# Fitting a nanobody to a bacterial nucleotidyltransferase domain

How do you cover exposed aromatic and aliphatic side chains when charged groups and a strand of polar backbone lie right beside them? That is the problem at this site on a bacterial polymerase beta nucleotidyltransferase domain-containing protein. Covering greasy surface is favorable, but any polar group buried along the way needs a partner to replace the water it loses.

The target sequence is: MLTTHEHKALDTLKNVISKKYKLIDFLIYGSKASGKDTEESDIDIMIELEEEGRNVRWDIYNMVAEINVSYGCVISPILFSRRELEDGPMDESPIYRRIAKEGIRI

The starting nanobody is: QVQLQESGGGLVQPGGSLRLSCAASGSVSSIYLMGWYRQAPGKQRELVAAILSDGRLLYADSVKGRFTISRDNAKNTVYLQMNSLKPEDTAVYYCTAVGFQLYKYYWGQGTQVTVSS

This is the structural model for those sequences.
């Protein structure tokens, strides 16, 4: 489960992303979502944006890295665009199916 | 895919200095970030310093002005110069790398840093 500190880190990240990009969805998954987390567990999140491309991914990773250093967290994002989820093969990857099953919107 | 080997930890008096090294091997061209996390007993792992693939440096507020991260691209090695060490810096220090295609953390084995009089 997320601590208050981790929740603040994710809220800050969500806000920073939303100021620059059209944020469609933002979920936690993995051990933090299922409550099987330890003190060493990553914070696994899924981010869905309208925008896509290598430069967008780079920018999101930079935002995550800055939040991680500011809050002392280990946030591990996976990034999708709206097009990837709506118009492409509806994500057939094991990771998307896991997120759909386990994800908690925040 | 990425293997990390740390060195340079040890016991030092308050105010002293240590330099940690981390050599990366494997698929090093796919790395987005290399850096150092630390974990003290009973605490969560926290990011101390990182260098991004474009050269940007990040530091936790607790170490700014005292720690310096650097990289030797020819040796695929990152260094953490730790000056003005305090007892609060006592922890296991882990080298980490994060890939660009997947934001997956690779971890070294950790090296103990102990700051004690």
């Amino acid at each position: 489960m997320l601590t208050t500190h981790e929740h603040k880190a994710l809220d800050t990240l969500k806000n920073v992303i939303s100021k620059k990009y059209k944020l469609i969805d933002f979920l936690i998954y993995g051990s933090k979502a299922s409550g099987k987390d330890t003190e060493e567990s990553d914070i696994d999140i899924m981010i869905e944006l309208e925008e896509e491309g290598r430069n967008v991914r780079w920018d999101i990773y930079n935002m995550v890295a800055e939040i991680n250093v500011s809050y002392g967290c280990v946030i591990s994002p996976i990034l999708f665009s709206r097009r990837e989820l709506e118009d492409g093969p509806m994500d057939e990857s094991p990771i998307y199916r896991r997120i759909a099953k386990e994800g908690i919107r925040i | 895919q990425v293997q990390l080997q740390e060195s340079g930890g040890g016991l030092v008096q308050p105010g002293g200095s240590l330099r940690l090294s981390c050599a990366a091997s494997g698929s090093v061209s796919s790395i987005y970030l290399m850096g150092w996390y630390r974990q003290a007993p009973g605490k969560q792992r926290e990011l101390v310093a990182a260098i991004l693939s474009d050269g940007r440096l990040l530091y936790a507020d607790s170490v700014k002005g005292r720690f310096t991260i650097s990289r030797d691209n020819a040796k695929n090695t990152v260094y953490l110069q730790m000056n003005s060490l305090k007892p609060e810096d006592t922890a296991v220090y882990y080298c980490t790398a994060v890939g660009f295609q997947l934001y997956k953390y690779y971890w070294g084995q950790g090296t103990q840093v102990t700051v004690s009089s």

Residues are numbered sequentially along each chain, without an antibody numbering scheme. All structures here are computer models, and their effects on binding are predicted rather than measured. Each round alters the best design so far and is compared with it, and substitutions carry forward only when they improve on it.

## Leu58Asn + Tyr103Trp

The binder's Leu58, in CDR2, lies against the target's Ala65, Glu66 and Val69. Its Tyr103, in CDR3, rests on the target's Tyr61, Val64 and Pro77, with a backbone hydrogen bond to Ser76. Can one become polar while the other grows?

The pair is predicted to be severely damaging, and no reliable complex emerges. Asparagine may cover the helix poorly, or tryptophan may be too bulky.

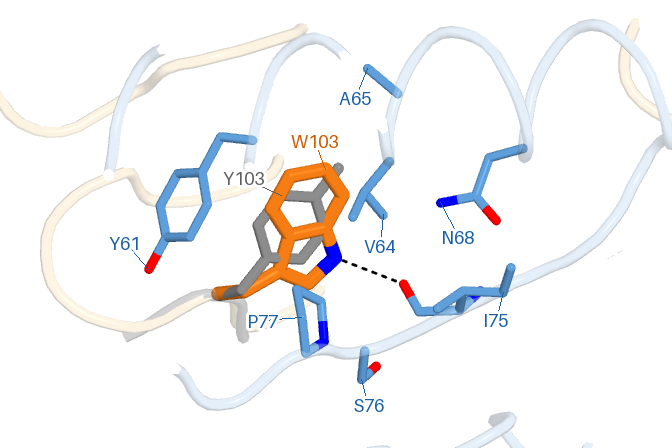
Tyr103Trp near the target's Tyr61, Val64 and Pro77, with the old side chain gray, the new one orange and target residues blue. These views use one predicted model apiece and draw its polar contacts as dashes; a bond that most other predictions lack is treated as absent in the text.

## Arg56Asn + Phe100Trp

Arg56 in CDR2 leans on the target's Asn62 and forms a salt bridge with Glu66. Phe100 in CDR3 nestles against the target's Arg54, Arg57, Trp58 and Tyr61, its backbone hydrogen-bonding to Tyr61. Is a larger ring worth a lost charge?

The trade is predicted to be damaging. Asn56 makes no lasting contact, Trp100 holds only the target's Tyr61, and the binder's Tyr32 slips off Trp58. Both the missing salt bridge and a poorly seated ring could contribute.

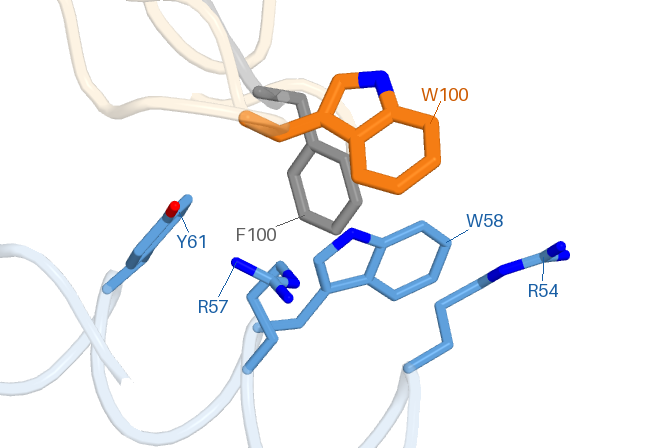
Phe100Trp beside the target's Arg54, Arg57, Trp58 and Tyr61.

## Leu52Phe + Tyr105Asn

Leu52 in CDR2 only grazes the target's Asn62 and Ala65. Tyr105 in CDR3 lies on the target's Val74 and Ser76 and hydrogen-bonds to Asn68 and the Ile75 backbone. What if the binder gains a ring at the first position and loses one at the second?

The prediction is heavily damaging, with no dependable binding arrangement. Asparagine can hydrogen-bond but probably cannot cover the strand as a ring does, and Phe52 may crowd the helix.

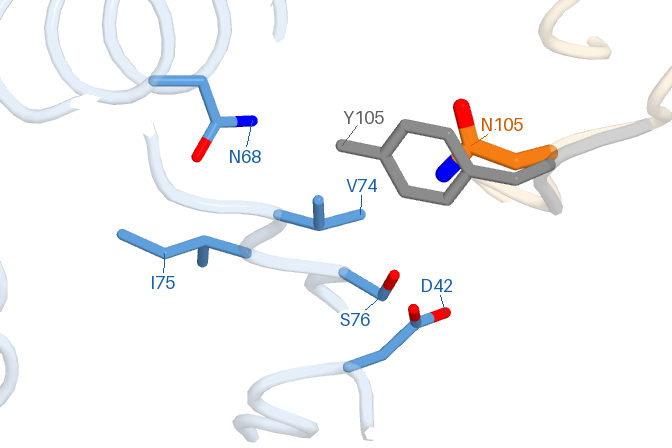
Tyr105Asn near the target's Asn68, Val74, Ile75 and Ser76.

## Tyr32Thr + Phe100Tyr

Tyr32 in CDR1 sits on the target's Trp58 and Tyr61, hydrogen-bonding to Asn62 and the backbone of Tyr61 and Asn62. Phe100 shares that aromatic patch. Does it suit a smaller residue at 32 and an added hydroxyl at 100?

These substitutions are predicted to be damaging. Thr32 retains only the target's Tyr61, while Tyr100 stops packing on that ring but keeps its backbone bond. New polar contacts, including a salt bridge from framework Arg45 to the target's Asp42, apparently cannot repay the lost coverage.

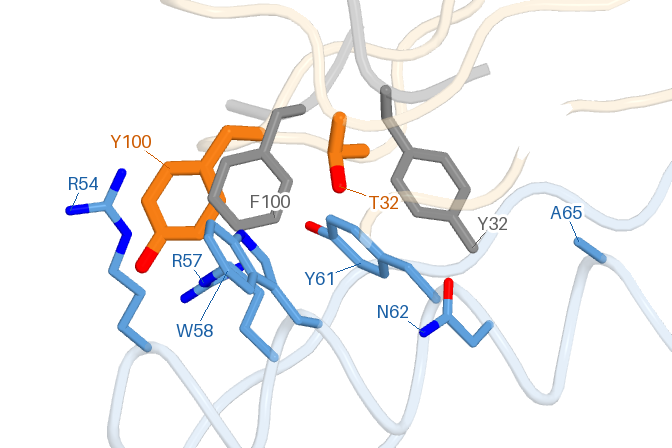
Tyr32Thr + Phe100Tyr around the target's Trp58, Tyr61 and Asn62.

## Leu58Tyr + Gly99Phe

Leu58 covers the target's Ala65, Glu66 and Val69, while Gly99 in CDR3 hardly reaches the target's Tyr61. Is there room for rings at both?

Adding them is predicted to be severely damaging, and the nanobody finds no convincing placement. Tyrosine may overfill the space against the helix, or phenylalanine may disturb CDR3.

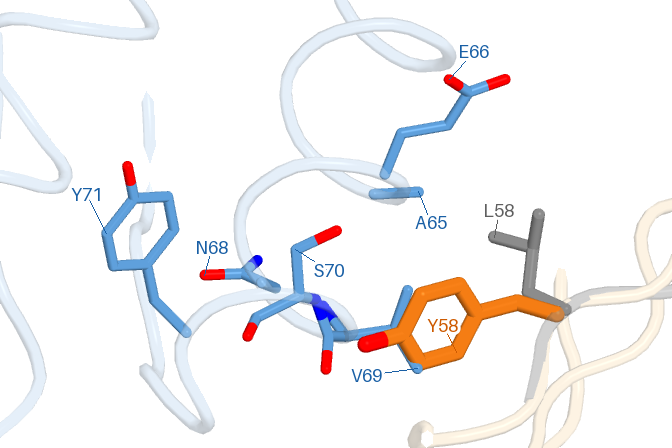
Leu58Tyr near the target's Ala65, Glu66 and Val69, with the variant laid onto the earlier design's pose.

## Tyr103Arg + Tyr105Val

The binder's Tyr103 and Tyr105 together span the target from Tyr61 and Val64 on the helix to Val74, Ser76 and Pro77 on the strand. Can nonaromatic residues do that job?

The result is predicted to be strongly damaging. No trustworthy complex forms, plausibly because flexible, charged arginine and short valine cannot reproduce two flat surfaces.

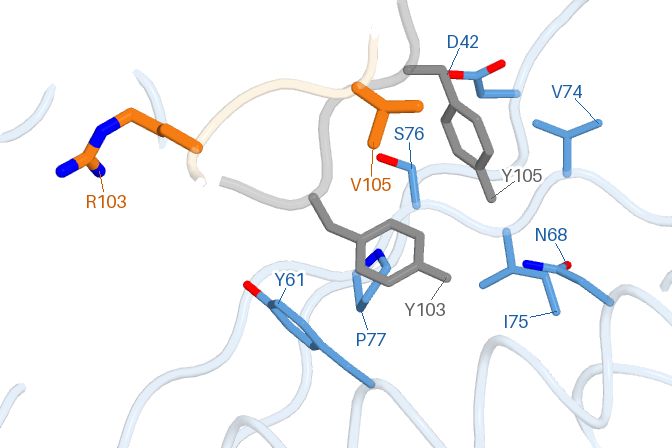
Tyr103Arg + Tyr105Val near the target's Tyr61, Val74 and Pro77, with the variant laid onto the earlier design's pose.

## Leu102Ile + Tyr105Phe

Leu102 in CDR3 just brushes the target's Tyr61, and Tyr105 hydrogen-bonds to the target's Asn68 and Ile75. How much do an isomer swap and a missing hydroxyl matter?

They are predicted to be tolerated, with essentially no change, and are not kept. Ile102 has no stable contact. Phe105 loses the hydrogen bonds but stays on the target's Val74 and Ser76, and the binder's Tyr103 now packs on Ser76 too. At 105, the ring seems to matter more than its hydroxyl.

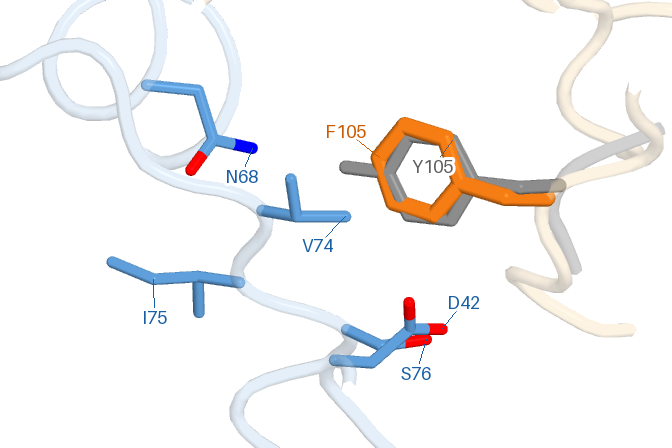
Tyr105Phe beside the target's Asn68, Val74, Ile75 and Ser76.

## Leu52Asp + Phe100Tyr

Leu52 hovers by the target's Asn62 and Ala65, and Phe100 occupies the aromatic patch. What happens when both become more polar?

This is predicted to be severely damaging, leaving no credible pose. Tyr100 still allows a pose alongside Thr32, so suspicion falls on Asp52, whose charge may be buried without a partner.

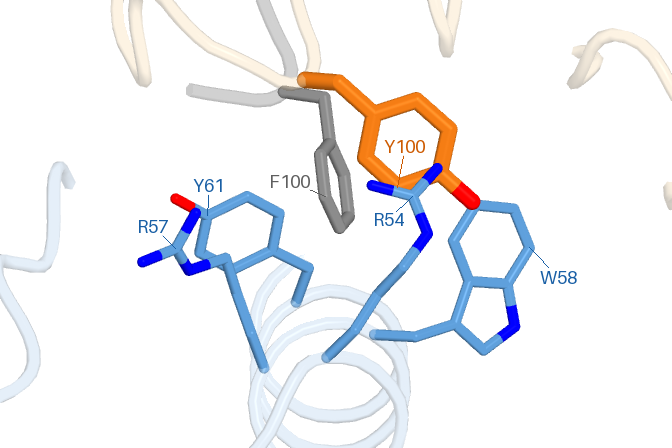
Phe100Tyr near the target's Arg57, Trp58 and Tyr61, with the variant laid onto the earlier design's pose.

## Arg56Tyr + Leu58Asn

The binder's Arg56 and Leu58 both meet the target's Glu66, one by charge and the other by packing. Can neutral hydrogen-bonding residues replace them?

A strongly damaging effect is predicted, and the model cannot settle on a complex. Losing the salt bridge and the greasy cover over the target's Ala65 and Val69 may loosen CDR2 from the helix.

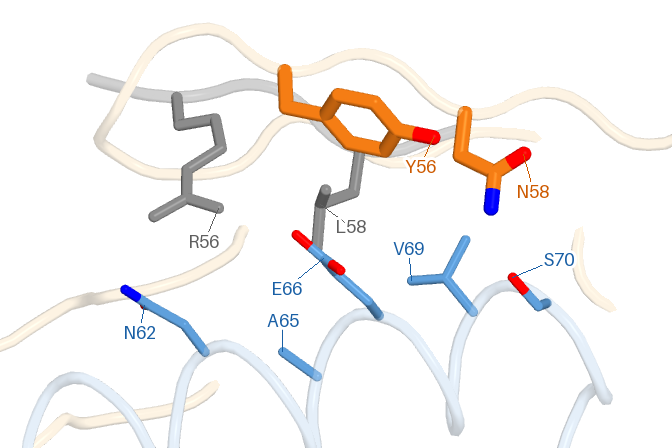
Arg56Tyr + Leu58Asn along the target's Asn62, Ala65, Glu66 and Val69.

## Phe100Tyr + Tyr105Phe

Phe100 packs among the target's Arg54, Arg57, Trp58 and Tyr61, while Tyr105 lies on the strand. Can the hydroxyl simply move from one ring to the other?

Moving it is predicted to be damaging. Phe105 again keeps its packing without the hydrogen bonds, but Tyr100 no longer packs on the target's Arg54 or Tyr61. Since Phe105 is tolerated alongside Ile102, Tyr100 is the likelier cause.

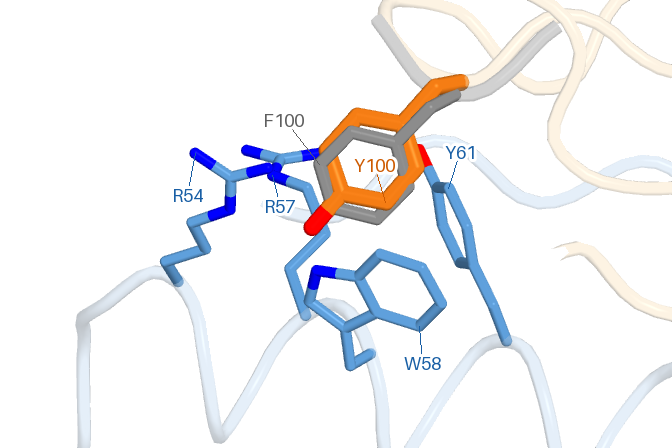
Phe100Tyr among the target's Arg54, Arg57, Trp58 and Tyr61.

## Asp54Gln + Tyr103Arg

Asp54 in CDR2 skims the target's Trp58, and Tyr103 sits on the target's Tyr61, Val64 and Pro77. Can longer polar side chains find new partners?

The combination is predicted to be damaging, and the nanobody shifts. Gln54 holds no contact. Arg103 reaches the target's Ile78, Leu79 backbone and Glu84, forming a salt bridge with the last, but also approaches the positive Arg57. The binder's Tyr32 loses its hold on Tyr61. The new bridge probably costs more in repulsion and displaced packing than it returns.

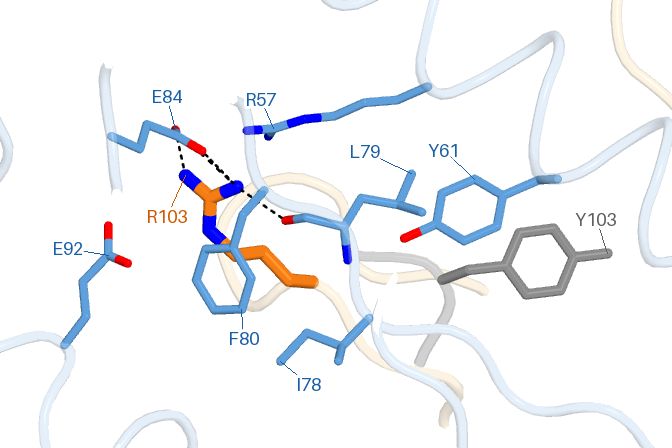
Tyr103Arg near the target's Arg57, Ile78, Leu79 and Glu84, with the old binder laid onto the new pose.

## Leu52Pro + Tyr103Asp

Leu52 makes only glancing contact with the target's Asn62 and Ala65, while Tyr103 bridges helix and strand. How do proline and a negative charge fare?

They are predicted to be heavily damaging, with no reliable docking. Proline may distort CDR2, and aspartate offers little to the nonpolar surface around the target's Val64 and Pro77.

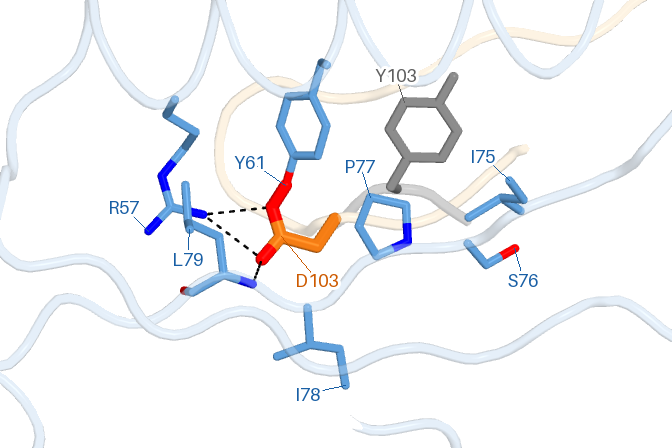
Tyr103Asp near the target's Tyr61, Ser76 and Pro77.

## Gly99Arg + Phe100Tyr

Gly99 scarcely meets the target's Tyr61, on which Phe100 packs. Does this stretch of CDR3 welcome a positive charge and a hydroxyl?

The prediction is damaging. Arg99 adds no real contact, Tyr100 again stops packing on the target's Tyr61, and the binder's Tyr105 loses Ile75 and Ser76. The recurring loss at 100 suggests that the hydroxyl changes how the ring sits.

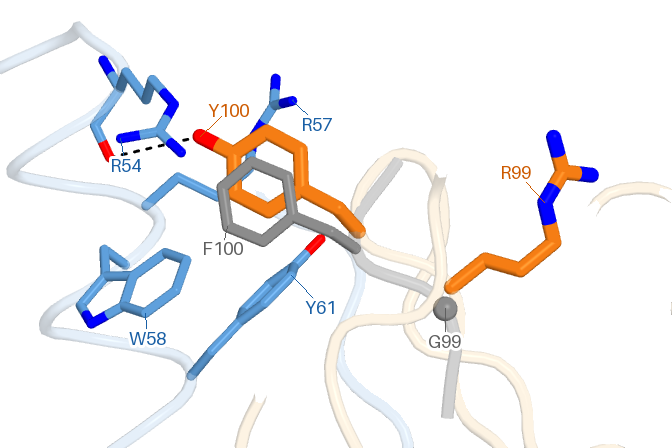
Gly99Arg + Phe100Tyr beside the target's Arg54, Arg57, Trp58 and Tyr61.

## Tyr32Asp + Phe100Val

The binder's Tyr32 and Phe100 both cover the target's Trp58 and Tyr61. Will smaller residues suffice?

Shrinking them is predicted to be damaging. Asp32 only grazes the target's Trp58, and Val100 only brushes Arg57 and Tyr61. The binder's Ser53 gains a hydrogen bond to Asn62, seemingly poor compensation for uncovering the aromatic patch.

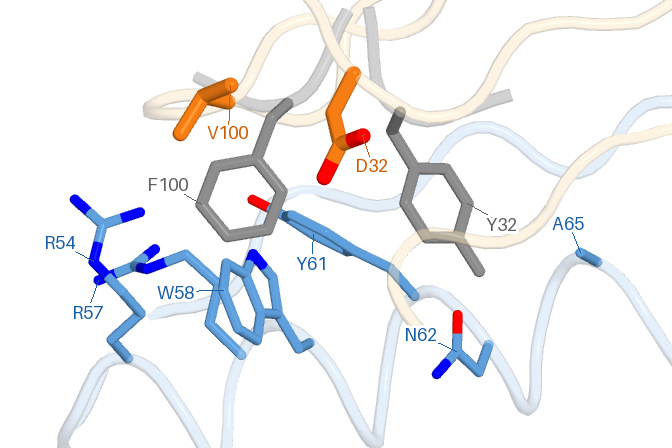
Tyr32Asp + Phe100Val around the target's Arg57, Trp58 and Tyr61.

## Tyr32Phe + Leu52Ile

Tyr32 combines packing on the target's Trp58 and Tyr61 with hydrogen bonds to the helix, while Leu52 is barely engaged. What comes of dropping the hydroxyl and moving the branch point?

The pair is predicted to be advantageous and becomes the best design so far. Phe32 packs on the target's Trp58, Tyr61 and Asn62, and Ile52 reaches Trp58. The binder's Arg56 now hydrogen-bonds to Asn62 and its Tyr103 backbone to Tyr61, although Ser53 leaves Trp58 and Leu58 leaves Glu66. A snugger nonpolar cover may explain the gain, but neither substitution can be credited alone.

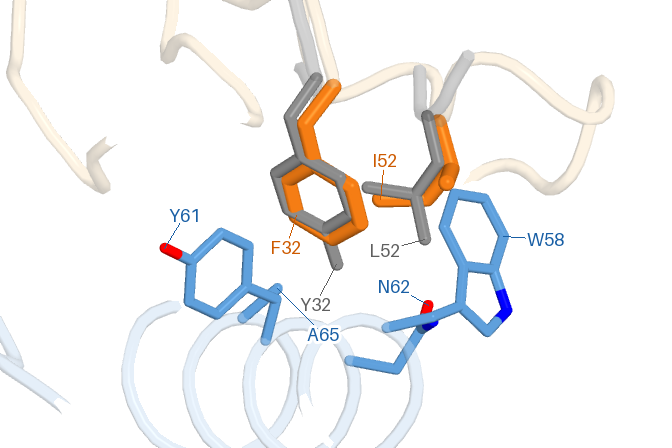
Tyr32Phe + Leu52Ile against the target's Trp58, Tyr61 and Asn62.

## Leu58Met + Phe100Asp

Leu58 now rests on the target's Ala65 and Val69, and Phe100 still lies by the target's Arg54 and Arg57. Could methionine reach farther, and aspartate attract those arginines?

This is predicted to be damaging. Met58 does extend to the target's Glu66, but Asp100 forms no salt bridge, making only a backbone bond to Arg57 and contact with Trp58. The binder's Ile52 and Asp54 also leave Trp58. Losing the ring probably outweighs the attraction between charges.

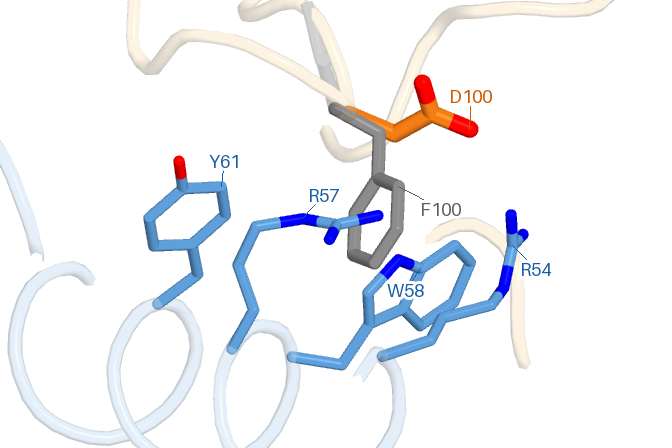
Phe100Asp near the target's Arg54, Arg57, Trp58 and Tyr61.

## Gly99Asp + Leu102Asn

The binder's Gly99 and Leu102 each make only marginal contact with the target's Tyr61. Do polar residues belong here?

The change is predicted to be advantageous, and both join Phe32 and Ile52 in the best design so far. Contacts do not explain it: Asp99 and Asn102 remain peripheral, while the binder's Leu58 leaves the target's Val69 and Tyr103 loses its backbone bond to Tyr61. Perhaps the pair steadies CDR3 or suits its exposure to water.

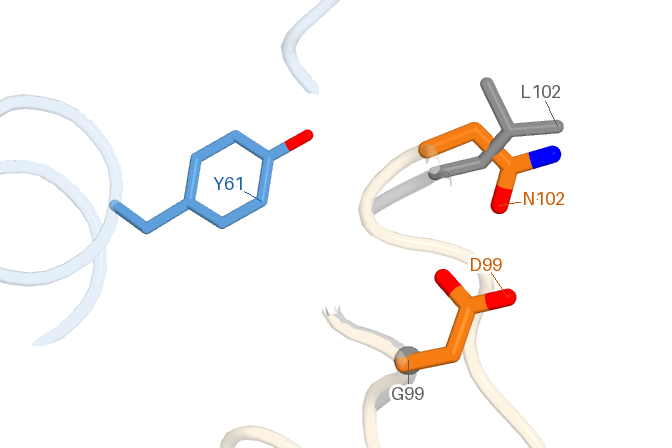
Gly99Asp + Leu102Asn near the target's Tyr61.

## Tyr59Phe + Asp99Tyr

Tyr59 in CDR2 lightly brushes the target's Val69, as Asp99 does the target's Tyr61. Does greasier chemistry help at these margins?

It is predicted to be severely damaging, and neither substitution is kept. Both new residues stay marginal. The binder's Leu58 regains the target's Val69, but Tyr105 stops packing on Ile75 and Ser76. These shifts hardly account for so large a drop, though a ring at 99 may unsettle CDR3.

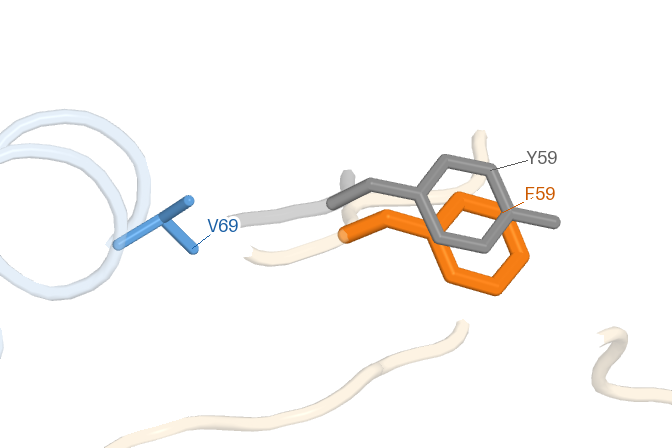
Tyr59Phe near the target's Val69.

## The resulting design

The overall best carries Tyr32Phe + Leu52Ile + Gly99Asp + Leu102Asn. It is predicted to be far better than the start, with a confidently modelled interface.

Its sequence is: QVQLQESGGGLVQPGGSLRLSCAASGSVSSIFLMGWYRQAPGKQRELVAAIISDGRLLYADSVKGRFTISRDNAKNTVYLQMNSLKPEDTAVYYCTAVDFQNYKYYWGQGTQVTVSS

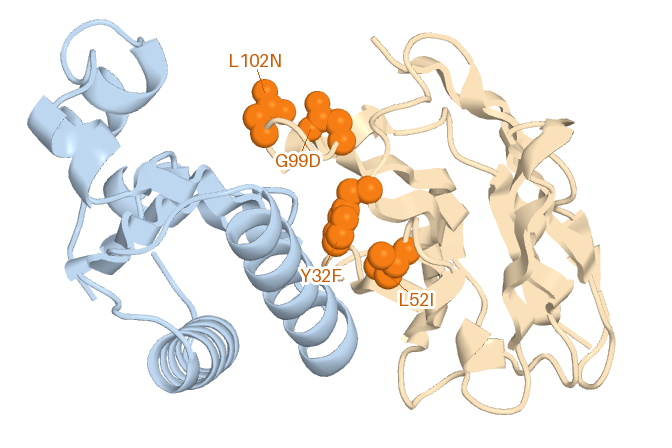
The whole final complex, with the target pale blue, the binder pale orange and side chains that differ from the start as orange spheres.

## What this target wants

The predictions favor nonpolar cover over the target's Trp58 and Tyr61, supplied by phenylalanines at binder positions 32 and 100 and by Ile52. They also favor rings along the strand: Tyr103 by the target's Val64 and Pro77, and tyrosine or phenylalanine at 105 over Val74 and Ser76.

In CDR2, they favor keeping Arg56 by the target's Asn62 and Leu58 over Ala65. Framework residues extend the interface, with Tyr37 and Trp107 on the target's Val74 and Leu47 on Asn68 and Val69. At the lightly engaged binder positions 99 and 102, the small polar pair of aspartate and asparagine is preferred.

The predictions argue against replacing Phe100, even with tyrosine, against trading interface rings for small or charged residues, and against a ring at 58 or 99 or a ring, charge or proline at 52. Because substitutions come in pairs, these warnings are inferences, firmest where a pattern recurs.